Editing a minibinder against a Bacteroides DUF3874 protein

The target is a DUF3874 domain-containing protein from Bacteroides, possibly just one domain of it: MQKHNKAYYRQSLLEDVFHCCFRHPLETEKGIWLTTAEIFQVMRKFNSAALKEVSARQLGLKLSAMGYMAKHTSFGNRYYVFNLLAEKKEVSL

The starting binder has 93 residues: SMSIEEENREIKRRFREAGERMLSHLPEERRERIIRLQQDYLDRALKAMSRRQKRKLLRMLKKARNLPPRKLYEASAKIFAALAFVLEEKENQ

Backbone model:
Amino acid sequence: MQKHNKAYYRQSLLEDVFHCCFRHPLETEKGIWLTTAEIFQVMRKFNSAALKEVSARQLGLKLSAMGYMAKHTSFGNRYYVFNLLAEKKEVSL
Amino acid sequence: SMSIEEENREIKRRFREAGERMLSHLPEERRERIIRLQQDYLDRALKAMSRRQKRKLLRMLKKARNLPPRKLYEASAKIFAALAFVLEEKENQ
């Protein structure tokens, strides 16, 4: 049985939406250091409905659990990610 | 020769196939959730795209079909960035 309660399902969606928008940078990719708030903002642009009862704080807990490198700053933790949805486009449609 | 509906259907099919390959390491339940999220995002982008933009996306997806996993990850970043660009442009009109 793979059914989960709604709280677990929402935590599952948080991780799933994150992986739609970001990943660990490949060795050929230059990552960027983003705060949880900045990461969350990208994820909300991707799918706000999936995130309506989820906070940036909950995302921070998940990022650590997913093994992302963190560095501490005065504005909170920053995580080293590759943004799949970055606007800068040499291959725009 | 393709109708608008046929073109959209082909784009979604190829996009799903690429996603299935990239996500093959995940449990089926998580893979299906992520694929659904990606398809919803693609649906939003397709509504904002011209026929010319759709043909370019289809060409990108056709090129991605035969790529090995590492190259597919690189190509996927370009594809998602292009979708994000289309949606951002529509939002700014």
């Amino acid at each position: 049985m793979q059914k989960h309660n709604k709280a677990y399902y929402r935590q599952s969606l948080l991780e799933d939406v994150f992986h739609c928008c970001f990943r660990h940078p490949l060795e050929t990719e230059k990552g960027i250091w983003l705060t949880t708030a900045e990461i969350f903002q990208v994820m909300r642009k991707f799918n706000s409905a999936a995130l309506k009862e989820v906070s940036a704080r909950q995302l921070g807990l998940k990022l650590s659990a997913m093994g992302y490198m963190a560095k501490h700053t005065s504005f909170g933790n920053r995580y080293y990610v590759f943004n799949l949805l970055a606007e800068k486009k040499e291959v725009s449609l | 020769s393709m109708s608008i509906e046929e073109e959209n259907r082909e784009i979604k099919r190829r996009f799903r196939e690429a996603g299935e390959r990239m996500l093959s390491h995940l449990p089926e339940e998580r893979r299906e959730r992520i694929i659904r999220l990606q398809q919803d995002y693609l649906d939003r982008a397709l509504k904002a795209m011209s026929r010319r933009q759709k043909r370019k996306l289809l060409r990108m997806l056709k090129k991605a079909r035969n790529l090995p996993p590492r190259k597919l990850y690189e190509a996927s970043a370009k594809i998602f960035a292009a979708l994000a660009f289309v949606l951002e442009e529509k939002e700014n009109q």

The site spans a helical surface of the target, including E15, D16, C20, K45 and F46, and loops around R23–T28 and F82–L93. All structures and binding changes here are computed, not measured. Edited residues always belong to the binder, and each mutant is compared with the parent sequence, the best design so far.

What does R33→K/Y41→F do? On helix 2, R33 forms a salt bridge with target D16, and Y41 packs against target F46 and L85.

Result: Binding is predicted to be severely impaired. No reliable pose emerges, so contacts cannot explain why these conservative edits cost so much.

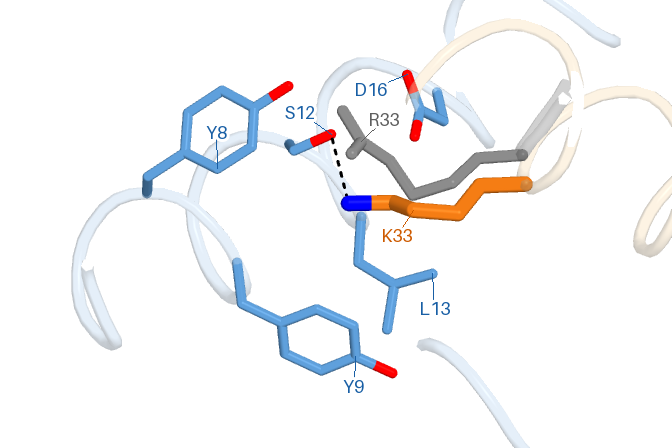
R33→K, with the old side chain gray, the new one orange, and target residues including L13 and D16 blue. Throughout, dashed lines are the polar contacts of just the one model drawn; the text follows the consensus of the predictions, so the two can differ.

How does Y73→Q/A81→S fare? Both helix 4 residues hydrogen-bond through their backbones, Y73 to target R23 and A81 to target L84.

Result: The pair is predicted to improve binding and enters the parent sequence. Q73 and binder R70 now rest against target L26. S81 keeps the L84 bond and adds hydrogen bonds to the backbone of target A86 and K88. Its small hydroxyl may help anchor that loop, though either edit could be responsible.

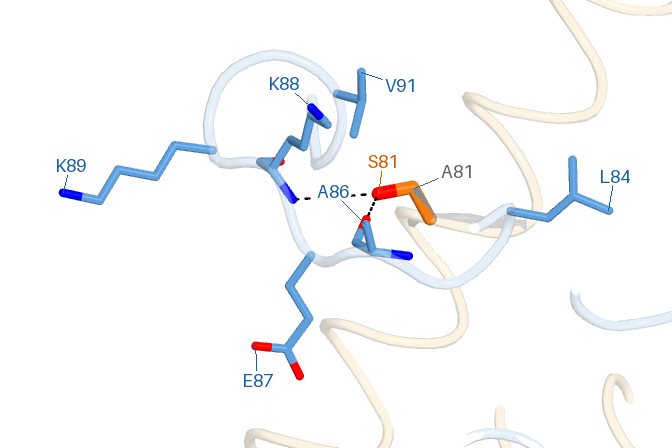
A81→S beside target L84, A86 and K88.

What follows from R33→Y/R70→M? R33 pairs with target D16, while R70, on helix 4, lies against target L26 and pairs with E27.

Result: The mutant is predicted to impair binding greatly. The pose changes, leaving Y33 grazing target L26 and M70 without a lasting partner. Losing both charge pairs together may unseat the binder.

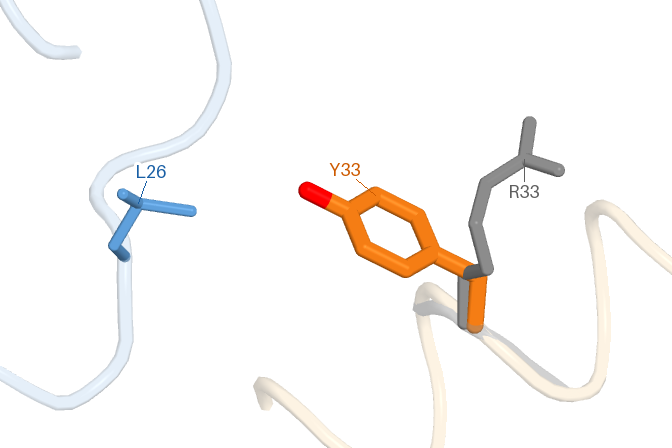
R33→Y near target L26, with the old binder overlaid on the new pose.

What about F85→Q/E88→N on helix 4? F85 packs against target E87 and S92. E88 forms a salt bridge with target K45 but also lies near the like-charged E87.

Result: These edits are predicted to improve binding and join the parent sequence. Q85 hydrogen-bonds to the backbone of target K88 and V91. N88 hydrogen-bonds to target K45, which gains a salt bridge from binder E91, and binder Q53 bonds to target L93's backbone. Neutral amides probably suit this spot by satisfying polar groups without repelling E87.

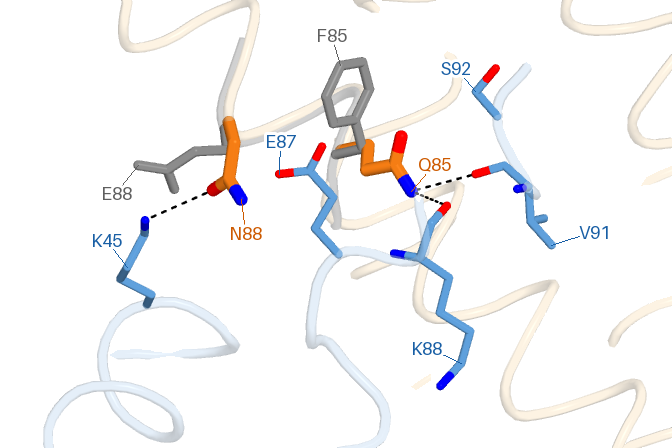
F85→Q/E88→N among target K45, E87, K88, V91 and S92.

How does helix 3 respond to Q53→G/M60→L? Q53 packs against target L93 and bonds to its backbone; M60 only brushes target V91 and L93.

Result: Predicted binding is essentially unchanged. Both new residues make only glancing contact, while binder A82 picks up target V91. Q53's hydrogen bond seems dispensable.

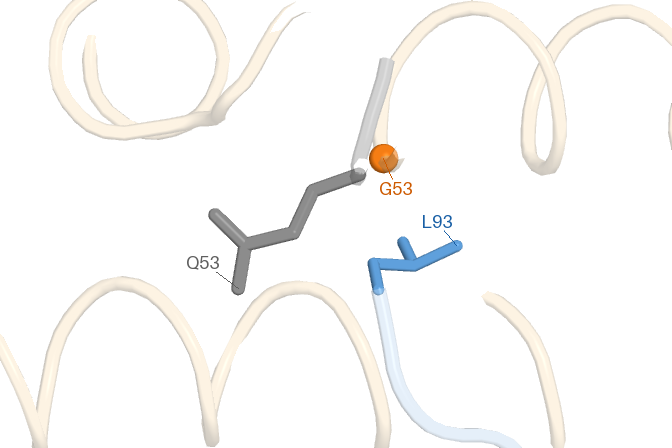
Q53→G beside target L93.

What happens with E74→R/F80→L on helix 4? E74 skims target L26 and T28, and F80 packs against target L84 and L85.

Result: The mutant is predicted to leave binding about level. R74 settles against target L26 and L80 retains L84, but binder A77 loses target F82. Gains and losses may cancel.

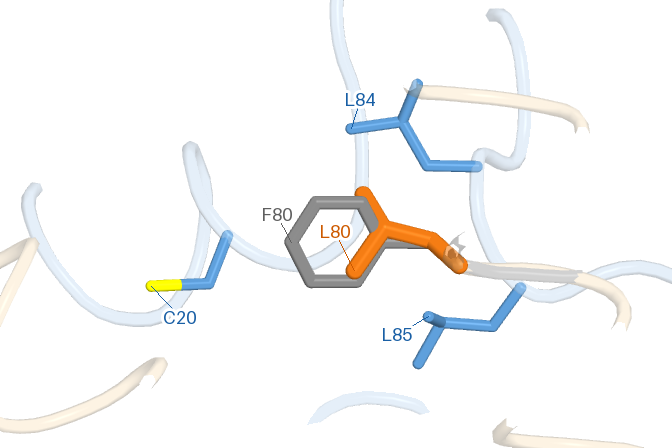
F80→L near target C20, L84 and L85.

And S24→A/F80→L? S24 sits in a loop with no lasting target contact, while F80 meets target L84 and L85.

Result: No real change in binding is predicted. A24 stays clear, L80 holds target L84, and binder A77 again loses target F82. Leucine apparently suffices without help from R74.

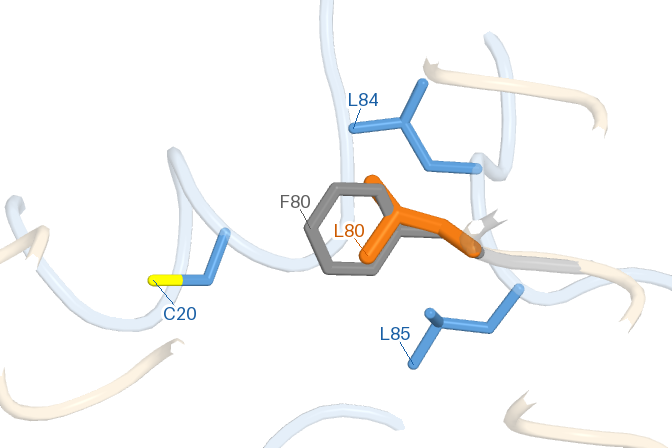
F80→L with target C20, L84 and L85.

Where does I4→E/R70→E lead? I4, on helix 1, is off the interface; R70 contacts target L26 and E27.

Result: Predicted binding holds steady. E4 finds no partner, and E70 only brushes target L26. The salt bridge to E27 therefore seems to contribute little.

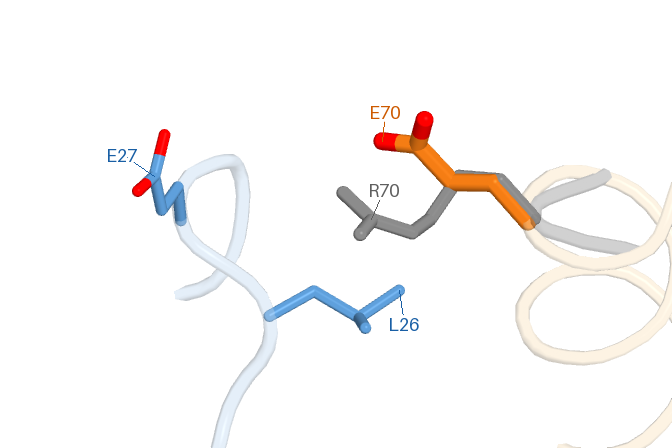
R70→E beside target L26 and E27.

What comes of M49→F/S81→L? M49, in a loop, packs against target L93, and S81 bonds to the backbone of target L84, A86 and K88.

Result: This pair is predicted to impair binding sharply, and no dependable pose is found. Leucine lacks serine's hydroxyl and may crowd the target loop, although F49 could also be responsible.

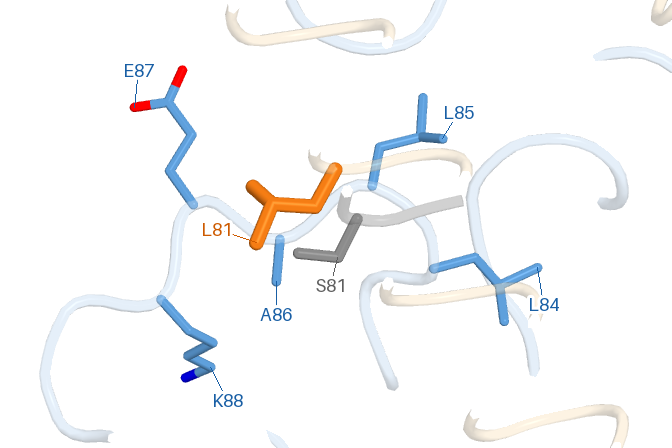
S81→L against target residues L84 through K88.

How does M49→Q/R70→I compare? M49 touches target L93, and R70 touches target L26 and E27.

Result: Binding is predicted to be heavily impaired. I70 keeps target L26, and binder E74 gains L26 and T28. However, Q49 and binder Q53 let go of target L93, and binder K56 loses target S92. Since position 70 tolerates glutamate, a loosened target tail is the likelier cause.

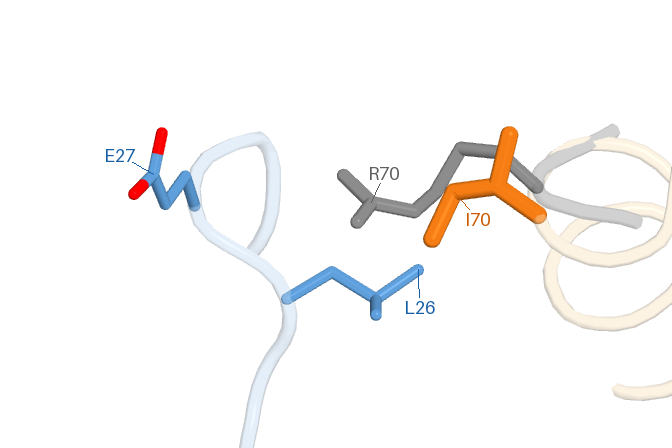
R70→I beside target L26 and E27.

What is the effect of R33→S/F80→R? R33 pairs with target D16, and F80 lies against target L84 and L85.

Result: The prediction is for similar binding. S33 hydrogen-bonds to target D16, while R80 packs against target L84 and bonds to the C20 backbone. These polar links may offset contacts lost by binder Y41, R44 and A77.

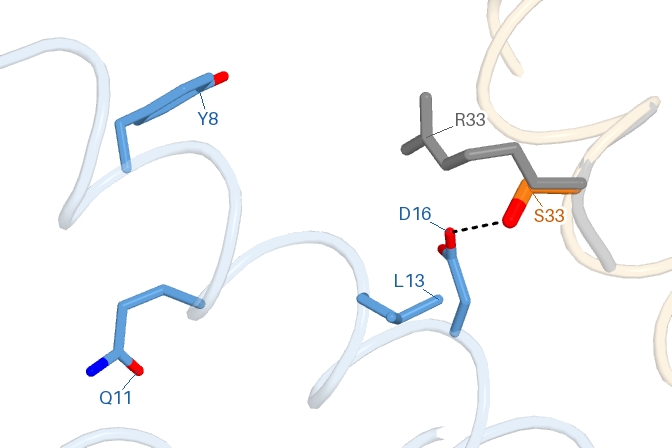
R33→S near target L13 and D16.

What if R70→E/F80→L are combined? R70 meets target L26 and E27, and F80 meets target L84 and L85.

Result: Predicted binding hardly moves. E70 grazes target L26 and L80 keeps L84, while binder Y41, Q53 and A77 shed contacts. Both edited positions appear forgiving.

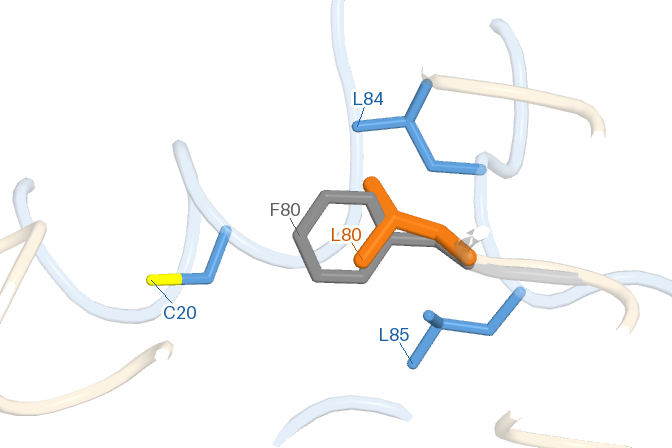
F80→L alongside target C20, L84 and L85.

How does R30→I/A77→G turn out? R30, on helix 2, forms salt bridges with target E15 and D16 and a hydrogen bond with H19. A77, on helix 4, packs against target F82.

Result: The edits are predicted to impair binding drastically, with no credible pose. Isoleucine cannot complement the acidic patch, and glycine may weaken the helix; either could matter.

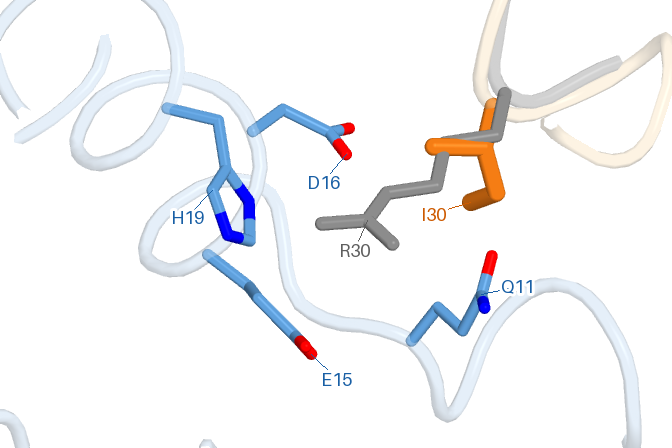
R30→I near target E15, D16 and H19, with the mutant overlaid on the earlier pose.

What does E29→F/A82→I bring? E29, on helix 2, brushes target Y9, and A82, on helix 4, packs against target L93.

Result: The mutant is predicted to impair binding. F29 still only skims target Y9, while I82 and binder M49 and L57 lose target L93. The branched isoleucine may push that tail residue out of its seat.

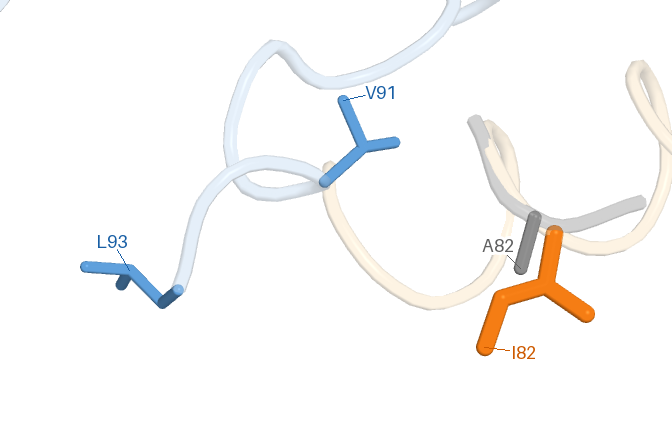
A82→I near target V91 and L93.

What about E29→L/L57→Y? E29 lightly touches target Y9, and L57, on helix 3, packs against target L93.

Result: Binding is predicted to stay much the same. L29 has no lasting partner, and Y57 keeps target L93, although binder M49 loses it and other contacts shuffle. An aromatic ring seems able to supply the nonpolar surface here.

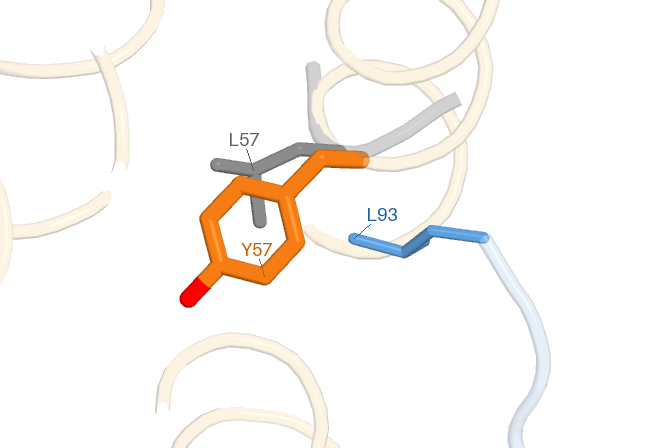
L57→Y beside target L93.

How does helix 2 take R30→Y/Q38→T? R30 engages target E15, D16 and H19, while Q38 skims target C20 and F46.

Result: The pair is predicted to impair binding severely, leaving no trustworthy pose. This second loss of R30 suggests its positive charge matters, although neither mutant isolates it.

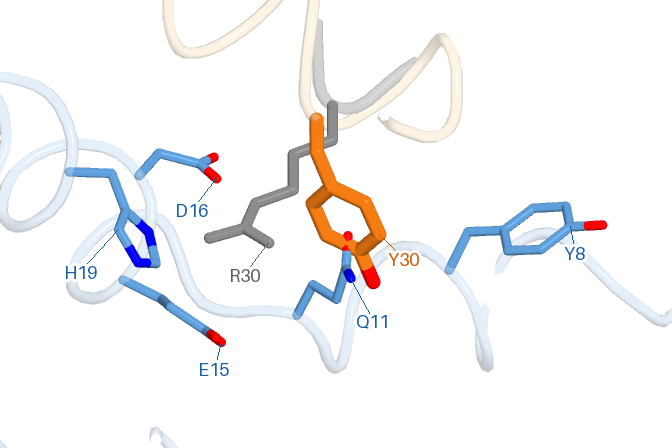
R30→Y near target E15, D16 and H19, with the mutant overlaid on the earlier pose.

What happens with R33→W/Q53→M? R33 pairs with target D16, and Q53 packs against and hydrogen-bonds to target L93.

Result: These edits are predicted to impair binding. W33 packs against target L13 and D16, and M53 against L93, but both polar links vanish. As glycine is tolerated at 53, covering D16 without bonding to it may be the greater cost.

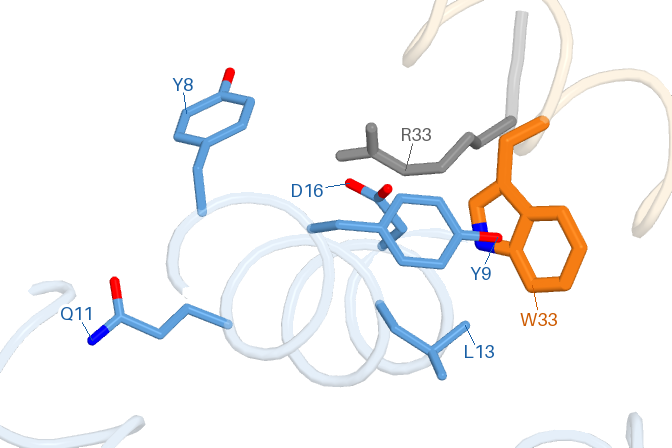
R33→W near target L13 and D16.

What does R59→E/Q85→K change? R59, on helix 3, has no lasting target contact. Q85 rests against target E87 and bonds to the backbone of K88 and V91.

Result: Predicted binding is comparable. E59 stays unengaged, and K85 trades the backbone bonds for a salt bridge with target E87, apparently an even exchange.

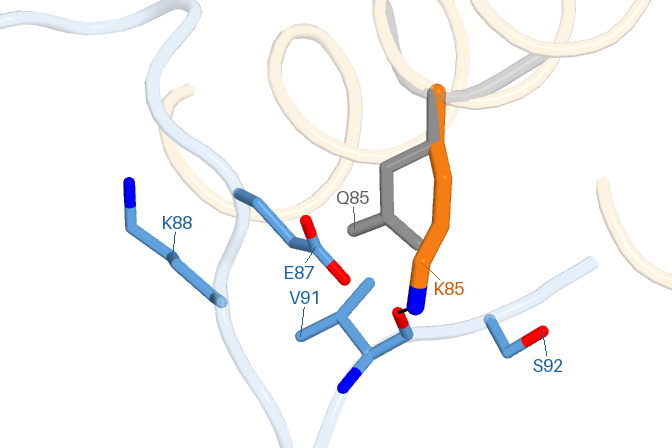
Q85→K among target E87, K88, V91 and S92.

How does L57→P/R70→E fare? L57 packs against target L93, and R70 contacts target L26 and E27.

Result: Binding is predicted to be greatly impaired. Neither new residue holds the target, and contacts from binder Y41, M49 and Q53 fall away. With R70→E tolerated elsewhere, proline probably disrupts helix 3 and the seat for L93.

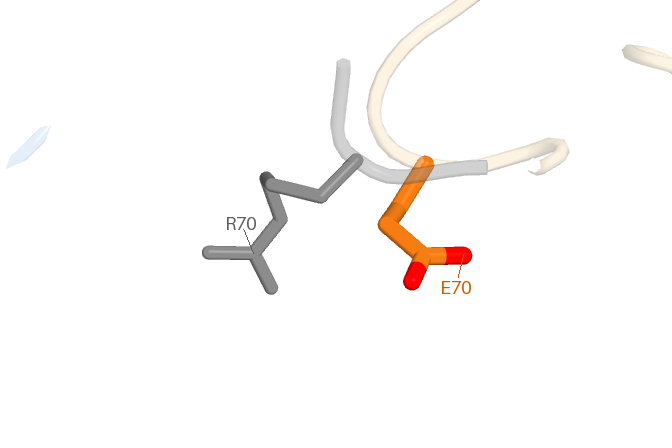
R70→E, with the old binder overlaid on the new pose and no target residue close enough to draw.

The best design carries Y73→Q/A81→S/F85→Q/E88→N and is predicted to bind better than the start, with a confidently modelled interface: SMSIEEENREIKRRFREAGERMLSHLPEERRERIIRLQQDYLDRALKAMSRRQKRKLLRMLKKARNLPPRKLQEASAKIFSALAQVLNEKENQ

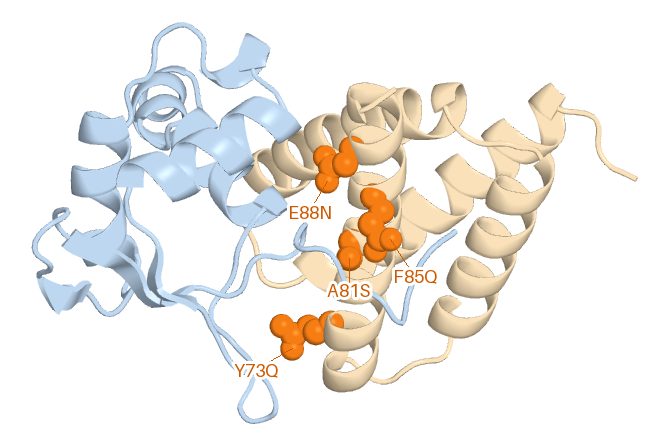
The final complex, with the target pale blue, the binder pale orange and the changed side chains as orange spheres.

The predictions favor arginine at binder position 30, facing target E15, D16 and H19, and arginine or serine at 33, bonding to D16. Binder L37 and Y41 provide nonpolar packing around target F46. Along the target's L84–V91 loop, polar side chains are favored: small serine at 81, glutamine or lysine at 85, and asparagine at 88, beside target K45. Target L93 appears to want a nonpolar seat, with methionine at binder position 49, leucine or tyrosine at 57 and alanine at 82. Position 80 accepts leucine or arginine, and 70 accepts charge reversal.

The predictions argue against losing R30, aromatics at 33, bulk at 81 or 82, replacing M49 and proline at 57, and even the mild-looking R33→K/Y41→F is disfavored. Because every mutant carries paired edits, these preferences for individual positions remain inferences.